# Shaping a minibinder for an actinomycete multi-ubiquitin domain protein

An arginine, with its long, positively charged side chain, stands on one strand of this site in a multi-ubiquitin domain-containing protein from Actinomycetes. Small glycines and alanines lie nearby, and the target's N-terminal segment offers backbone for strand pairing. All structures here are computed, and each substitution's effect is judged from the predicted interface, never measured.

Target: MSNTISADQADSRAASAGKPQRSYEIAVNGELSEVQNERMTFDQVVAIAYPVPPGPDTVYTVTFRGAKGRHHEGELAAGESVIVKKKGTAFDVTPTGKS

Starting 82-residue binder: SNFKVTVSDDGKYYVATVTAPSGDTKTLRIPKSKAYDHDSKNTKSFDDKFTLDGVDYFLVGNITLDKDGKIKEVKTVLNDLN

Predicted structure:
Amino acid sequence: MSNTISADQADSRAASAGKPQRSYEIAVNGELSEVQNERMTFDQVVAIAYPVPPGPDTVYTVTFRGAKGRHHEGELAAGESVIVKKKGTAFDVTPTGKS
Amino acid sequence: SNFKVTVSDDGKYYVATVTAPSGDTKTLRIPKSKAYDHDSKNTKSFDDKFTLDGVDYFLVGNITLDKDGKIKEVKTVLNDLN
Repeated sequence: MSNTISADQADSRAASAGKPQRSYEIAVNGELSEVQNERMTFDQVVAIAYPVPPGPDTVYTVTFRGAKGRHHEGELAAGESVIVKKKGTAFDVTPTGKS
Repeated sequence: SNFKVTVSDDGKYYVATVTAPSGDTKTLRIPKSKAYDHDSKNTKSFDDKFTLDGVDYFLVGNITLDKDGKIKEVKTVLNDLN
């Protein structure tokens, strides 16, 4: 039996009262990241995943889970956006084979 | 109102145990093959969905490993899907 570690858990109920800015903790390809906009576009999510693109003609598939609103999960298409929750909306960005 | 999450390594799985304020628990077994690898950061990550006390949740975890591949630190975010 391996060691057991208690996780540090982000508290989604606390909000900063001093500034008008908001922050949102999302995951992109599993990695937690902080963003300043509730609405995340296809291009913004891709740029977080691949800030240096693998190639100029790369096509991406973007899926999401845990989003705000009626549709918690699905595919995010180019030109579309997703409203993220304060914490825990996750995106998978997969380059598809196009050259 | 606070949830507790613990994560352990059982060989093939990261085993996450979520404890609600009620004391009720849920155990998630995440195959290591399904975890994301962030080799340059010695980090693994996962997400999973579960239901506890009639509420649907989405859990995201980031696991930091030491040089020997043992869990050093875990950060989780819990998202209720209401």

Each round alters the incumbent, the best binder so far.

## D9E/Y36F

Binder D9 hydrogen-bonds to target S2, while binder Y36 touches target N29 and G30 and hydrogen-bonds to D92. Predicted binding is weaker. Neither replacement keeps a consistent contact. Losing the tyrosine hydroxyl may matter, but the two effects cannot be separated.

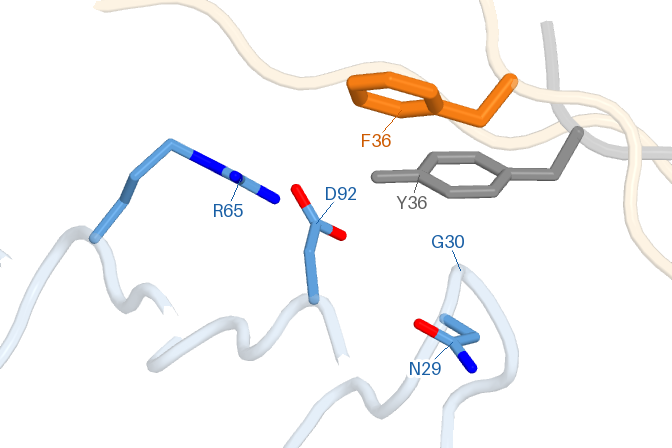
Y36F near target N29, G30, R65 and D92, with the old side chain gray, the new one orange and target residues blue. Throughout, dashed lines are the polar contacts of just the one model drawn; the text goes by what most predictions agree on, which may be fewer bonds.

## K41R/K75H

Binder K41 and K75 form salt bridges with target E31 and E25, respectively. The variant is a much poorer predicted binder and cannot be placed reliably. Histidine, shorter and mostly uncharged, may fail to replace lysine, though either substitution could be responsible.

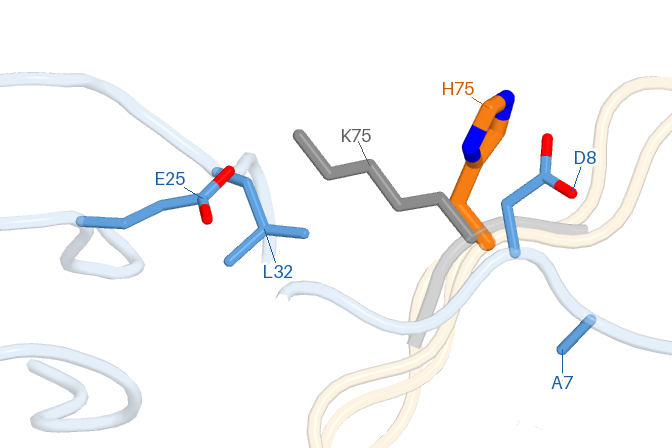
K75H overlaid on the earlier pose, near target A7, D8, E25 and L32.

## K49Y

Binder K49, on strand 4, makes a salt bridge with target E73. The substitution is predicted to be beneficial and joins the incumbent. Tyrosine lies against target R65 and hydrogen-bonds to E73 and the G66 backbone. Its ring probably gives the arginine a broad surface to rest on while preserving polar contact.

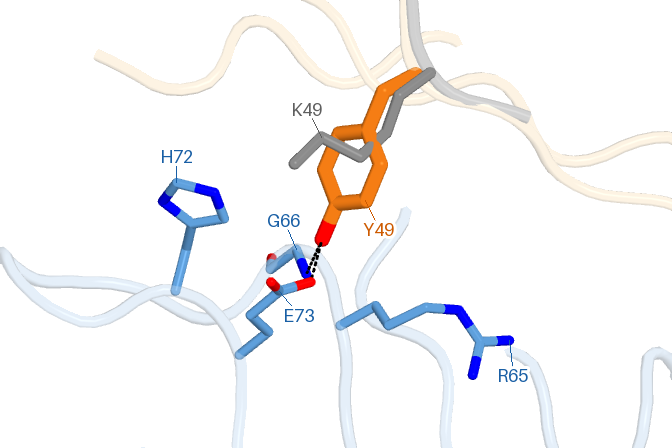
K49Y near target R65, G66, H72 and E73.

## H38N/L81R

Binder loop residue H38 touches target E31, and binder L81 touches target G66 and H72. The pair falls far behind in the prediction. No dependable pose emerges, so contacts cannot explain the loss.

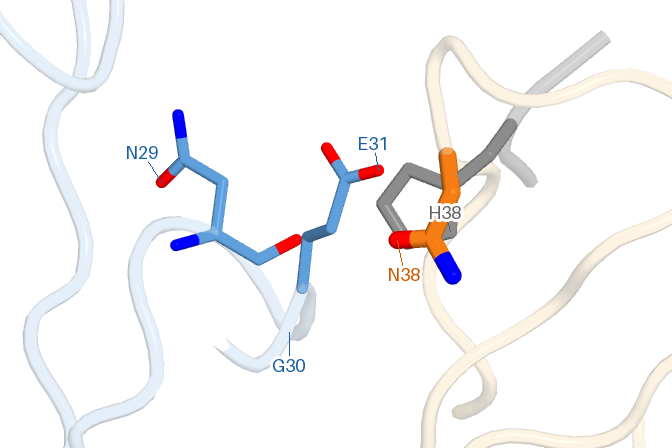
H38N overlaid on the earlier pose, near target N29, G30 and E31.

## S45T/E73K

Binder S45 hydrogen-bonds to the target G30 backbone, and binder E73 sits near the like-charged target D8. Predicted binding is much weaker. Threonine keeps the bond, but lysine finds no lasting partner, and the binder moves, losing strand 1's backbone pairing with target I5 and A7. Reversing a nearby charge does not guarantee a salt bridge.

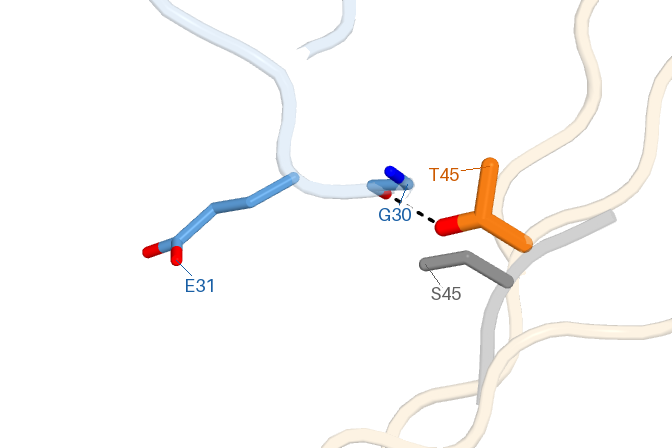
S45T near target G30 and E31.

## T76Y

On strand 6, binder T76 touches target A7 and pairs with the D8 backbone. The change is predicted to be harmful. Tyrosine only grazes target L32, and pairing is lost both here and along strand 1. The ring is probably too bulky for this junction.

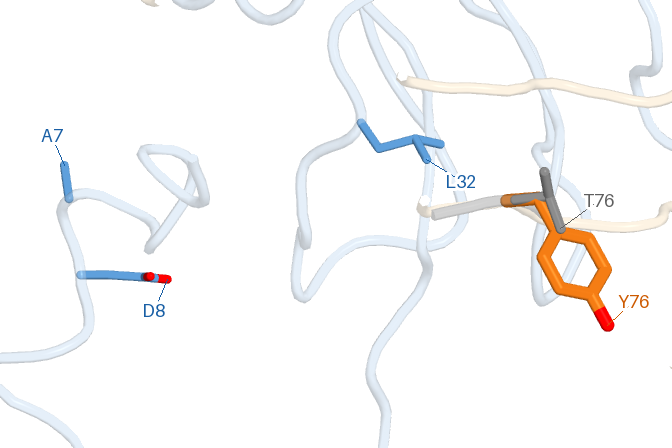
T76Y near target A7, D8 and L32.

## H38T/N79Q

Binder H38 touches target E31, while binder N79 hydrogen-bonds to the backbone of target G66 and G88. These substitutions are predicted to be strongly deleterious. The model finds no convincing arrangement, leaving the cause unresolved.

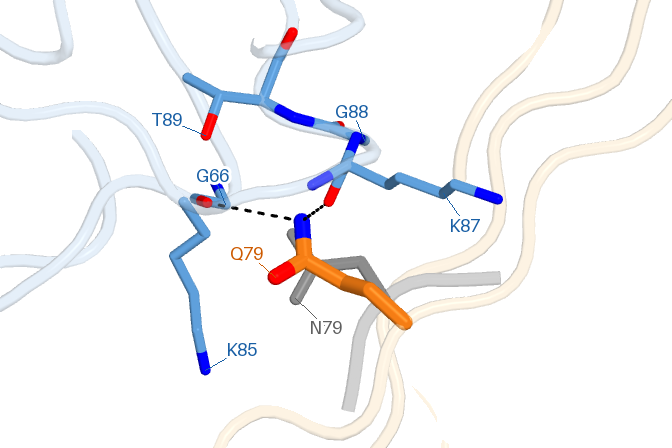
N79Q near target G66, K85, K87, G88 and T89.

## E73S/N79R

Binder E73 lies near target D8, and binder N79 bonds to the backbone of target G66 and G88. The variant comes out ahead in the prediction and becomes the incumbent. Serine brushes target I5, while arginine forms a salt bridge with E25 and leans against K87. Binder Y36 trades its bond to target D92 for bonds to N29, Y50 and the V93 backbone. Relieved repulsion and the new ion pair may both contribute.

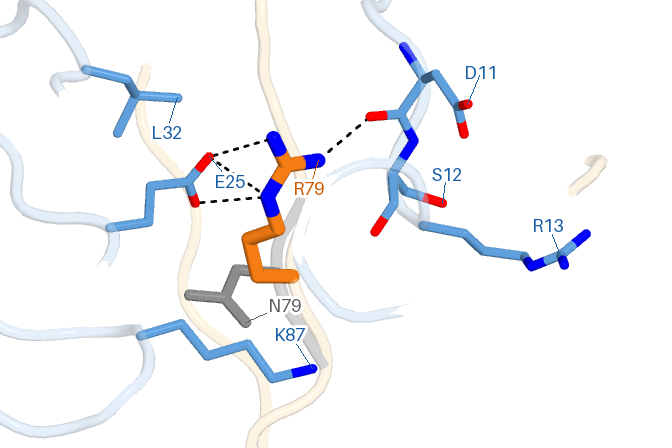
N79R with the old binder overlaid on the new pose, near target D11, R13, E25 and K87.

## F58L/D80L

Binder F58, on strand 5, covers target A27, G88 and A90. Binder D80 makes a backbone hydrogen bond and a salt bridge with target K87. Predicted binding is far weaker. Binder L58 reaches only G88, and L80 keeps just the backbone bond. Leucine may be too small to cover phenylalanine's patch, although it is not tested alone.

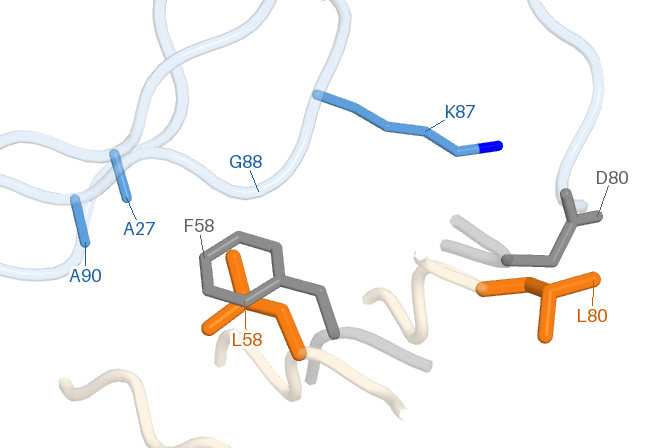
F58L and D80L near target A27, K87, G88 and A90.

## F58Y

This substitution adds a hydroxyl to the binder ring covering target A27, G88 and A90. It is predicted to be very harmful. Again only the G88 contact survives. Both replacements suggest that this nonpolar patch suits phenylalanine's particular shape.

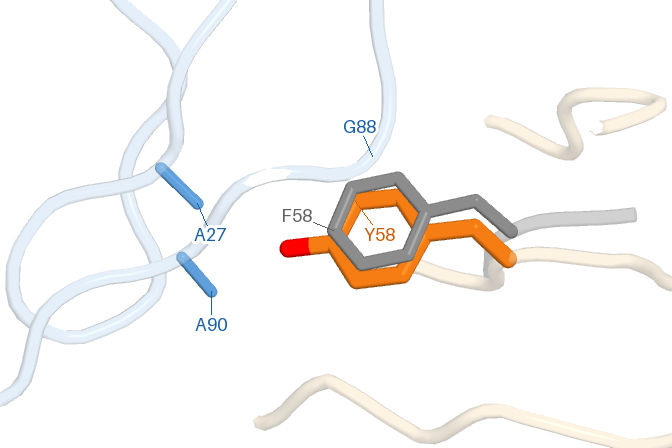
F58Y near target A27, G88 and A90.

## N62Q

Binder N62 hydrogen-bonds to the target G30 backbone. The variant is a poorer predicted binder. Glutamine holds no regular contact, the binder repositions, and strand 1 unpairs. One extra methylene probably misplaces the amide.

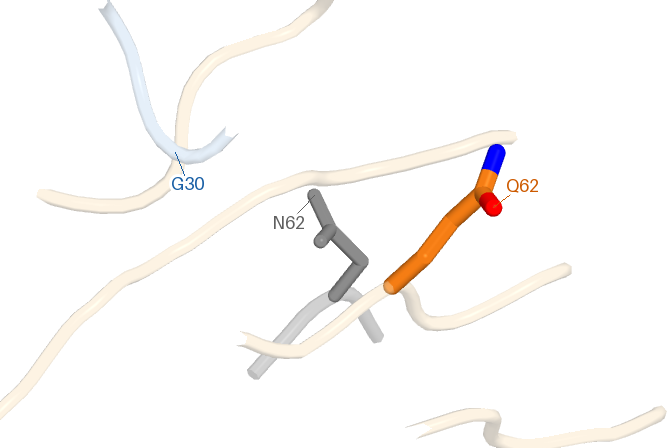
N62Q near target G30.

## L78Y

Binder L78, on strand 6, lightly touches target Q9 and S12. Tyrosine comes out far behind in the prediction. It gains no stable partner, and the binder settles differently, losing strand 1's pairing. The larger ring may disturb the strands' fit indirectly.

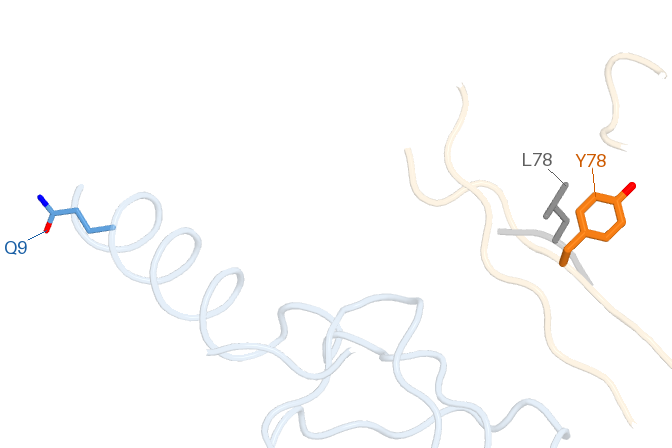
L78Y near target Q9.

## Y49H

Binder Y49 now rests against target R65 and G88 and hydrogen-bonds to both backbones. Predicted binding is much weaker with histidine. Only the G88 bond remains, and strand 1 unpairs as the binder moves. The smaller ring apparently cannot span both partners.

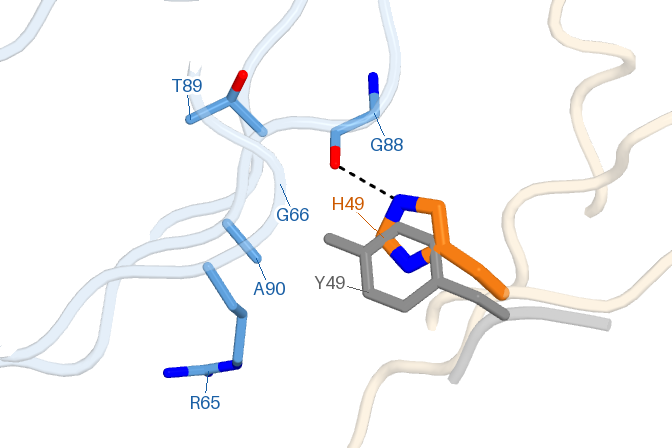
Y49H near target R65, G66, G88, T89 and A90.

## D9S

Binder D9 now only skims target S2 and N3. The substitution is predicted to be strongly deleterious. Serine makes no persistent contact, and the displaced binder loses strand 1's pairing. Aspartate's faint contacts do not explain so large an effect.

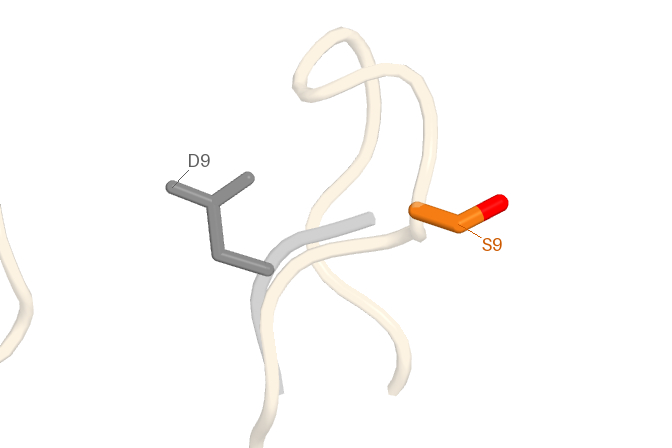
D9S with the old binder overlaid on the new pose, and no target residue close enough to draw.

## D9E/Y49D

Binder D9 skims target S2 and N3, while binder Y49 engages target R65 and G88. The result is a far poorer predicted binder. Neither new residue holds a contact, and strand 1 again unpairs. Aspartate probably lacks tyrosine's reach and surface despite complementing arginine's charge, but D9E may share the blame.

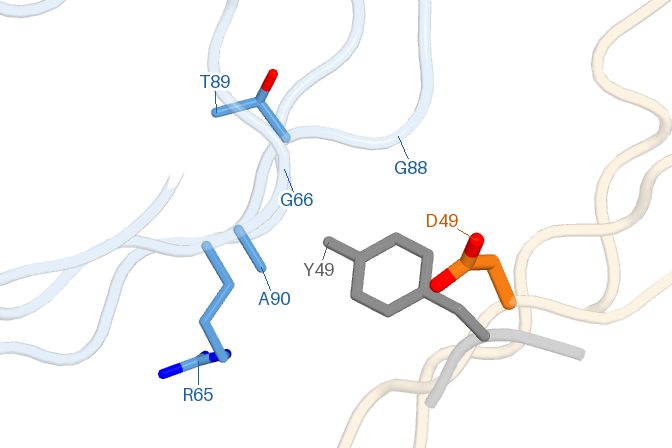
Y49D near target R65, G66, G88, T89 and A90.

## D80N

Binder D80 holds target K87 through a backbone hydrogen bond and a salt bridge. Asparagine is predicted to be helpful and is carried forward. The backbone bond persists, the salt bridge disappears, and binder Y49 gains contact with target G66. The charge seems dispensable, though the contacts do not clearly explain the gain.

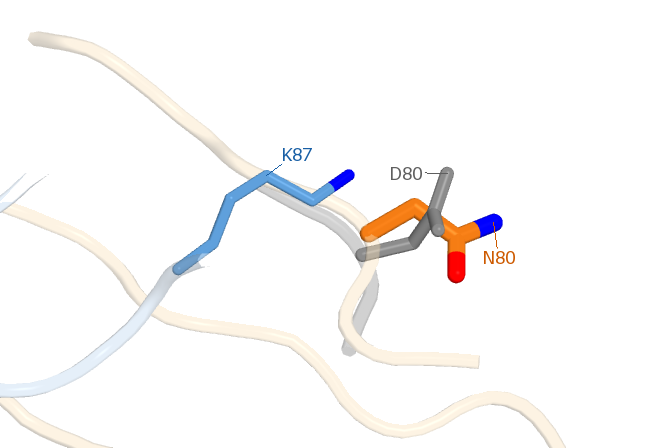
D80N near target K87.

## L81I

Binder L81 rests against target K87. The variant comes out behind in the prediction. Isoleucine keeps that contact, but binder Y36 loses its hold on target V93. Branching nearer the backbone may subtly alter the fit.

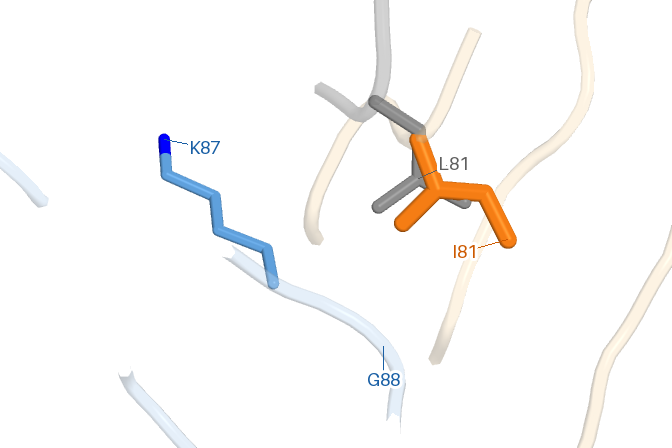
L81I near target K87 and G88.

## The resulting design

The overall best design carries K49Y/E73S/N79R/D80N. Its interface is confidently modelled, and its predicted binding is far stronger than the starting design's.

Final binder: SNFKVTVSDDGKYYVATVTAPSGDTKTLRIPKSKAYDHDSKNTKSFDDYFTLDGVDYFLVGNITLDKDGKIKSVKTVLRNLN

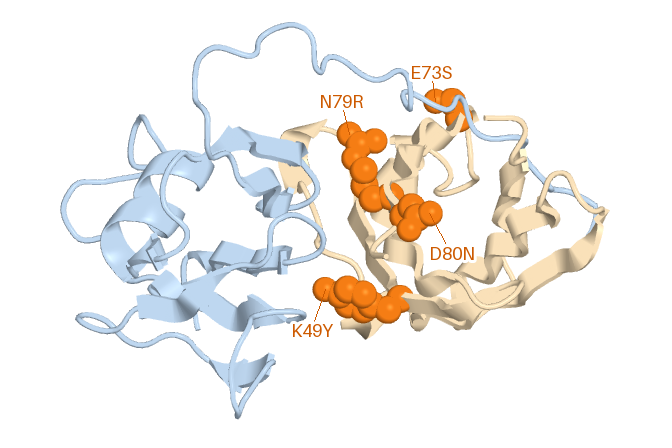
The final complex, with the target pale blue, the binder pale orange and side chains that differ from the start as orange spheres.

## What this target wants

The predictions favor backbone pairing along the target's N-terminal segment: binder V5 and V7 with target A7 and I5, and binder V74 and T76 with target D8 and A10. Many poorer variants lose part of this pairing, even after substitutions on other strands.

They also favor three aromatic binder residues: Y49 against target R65 and G88, F58 over target A27 and A90, and Y36 bonding to target N29, Y50 and V93. The evidence is most direct for positions 49 and 58.

Elsewhere on the binder, the preferences are asparagine at 62 for the target G30 backbone, and neutral asparagine at 80 and leucine at 81 beside target K87. Arginine at 79, reaching target D11 and E25, is supported only together with serine at 73.

The predictions argue against bulky rings at binder positions 76 and 78, smaller side chains at 49, an added hydroxyl at 58, and replacing D9 merely because its contacts look slight.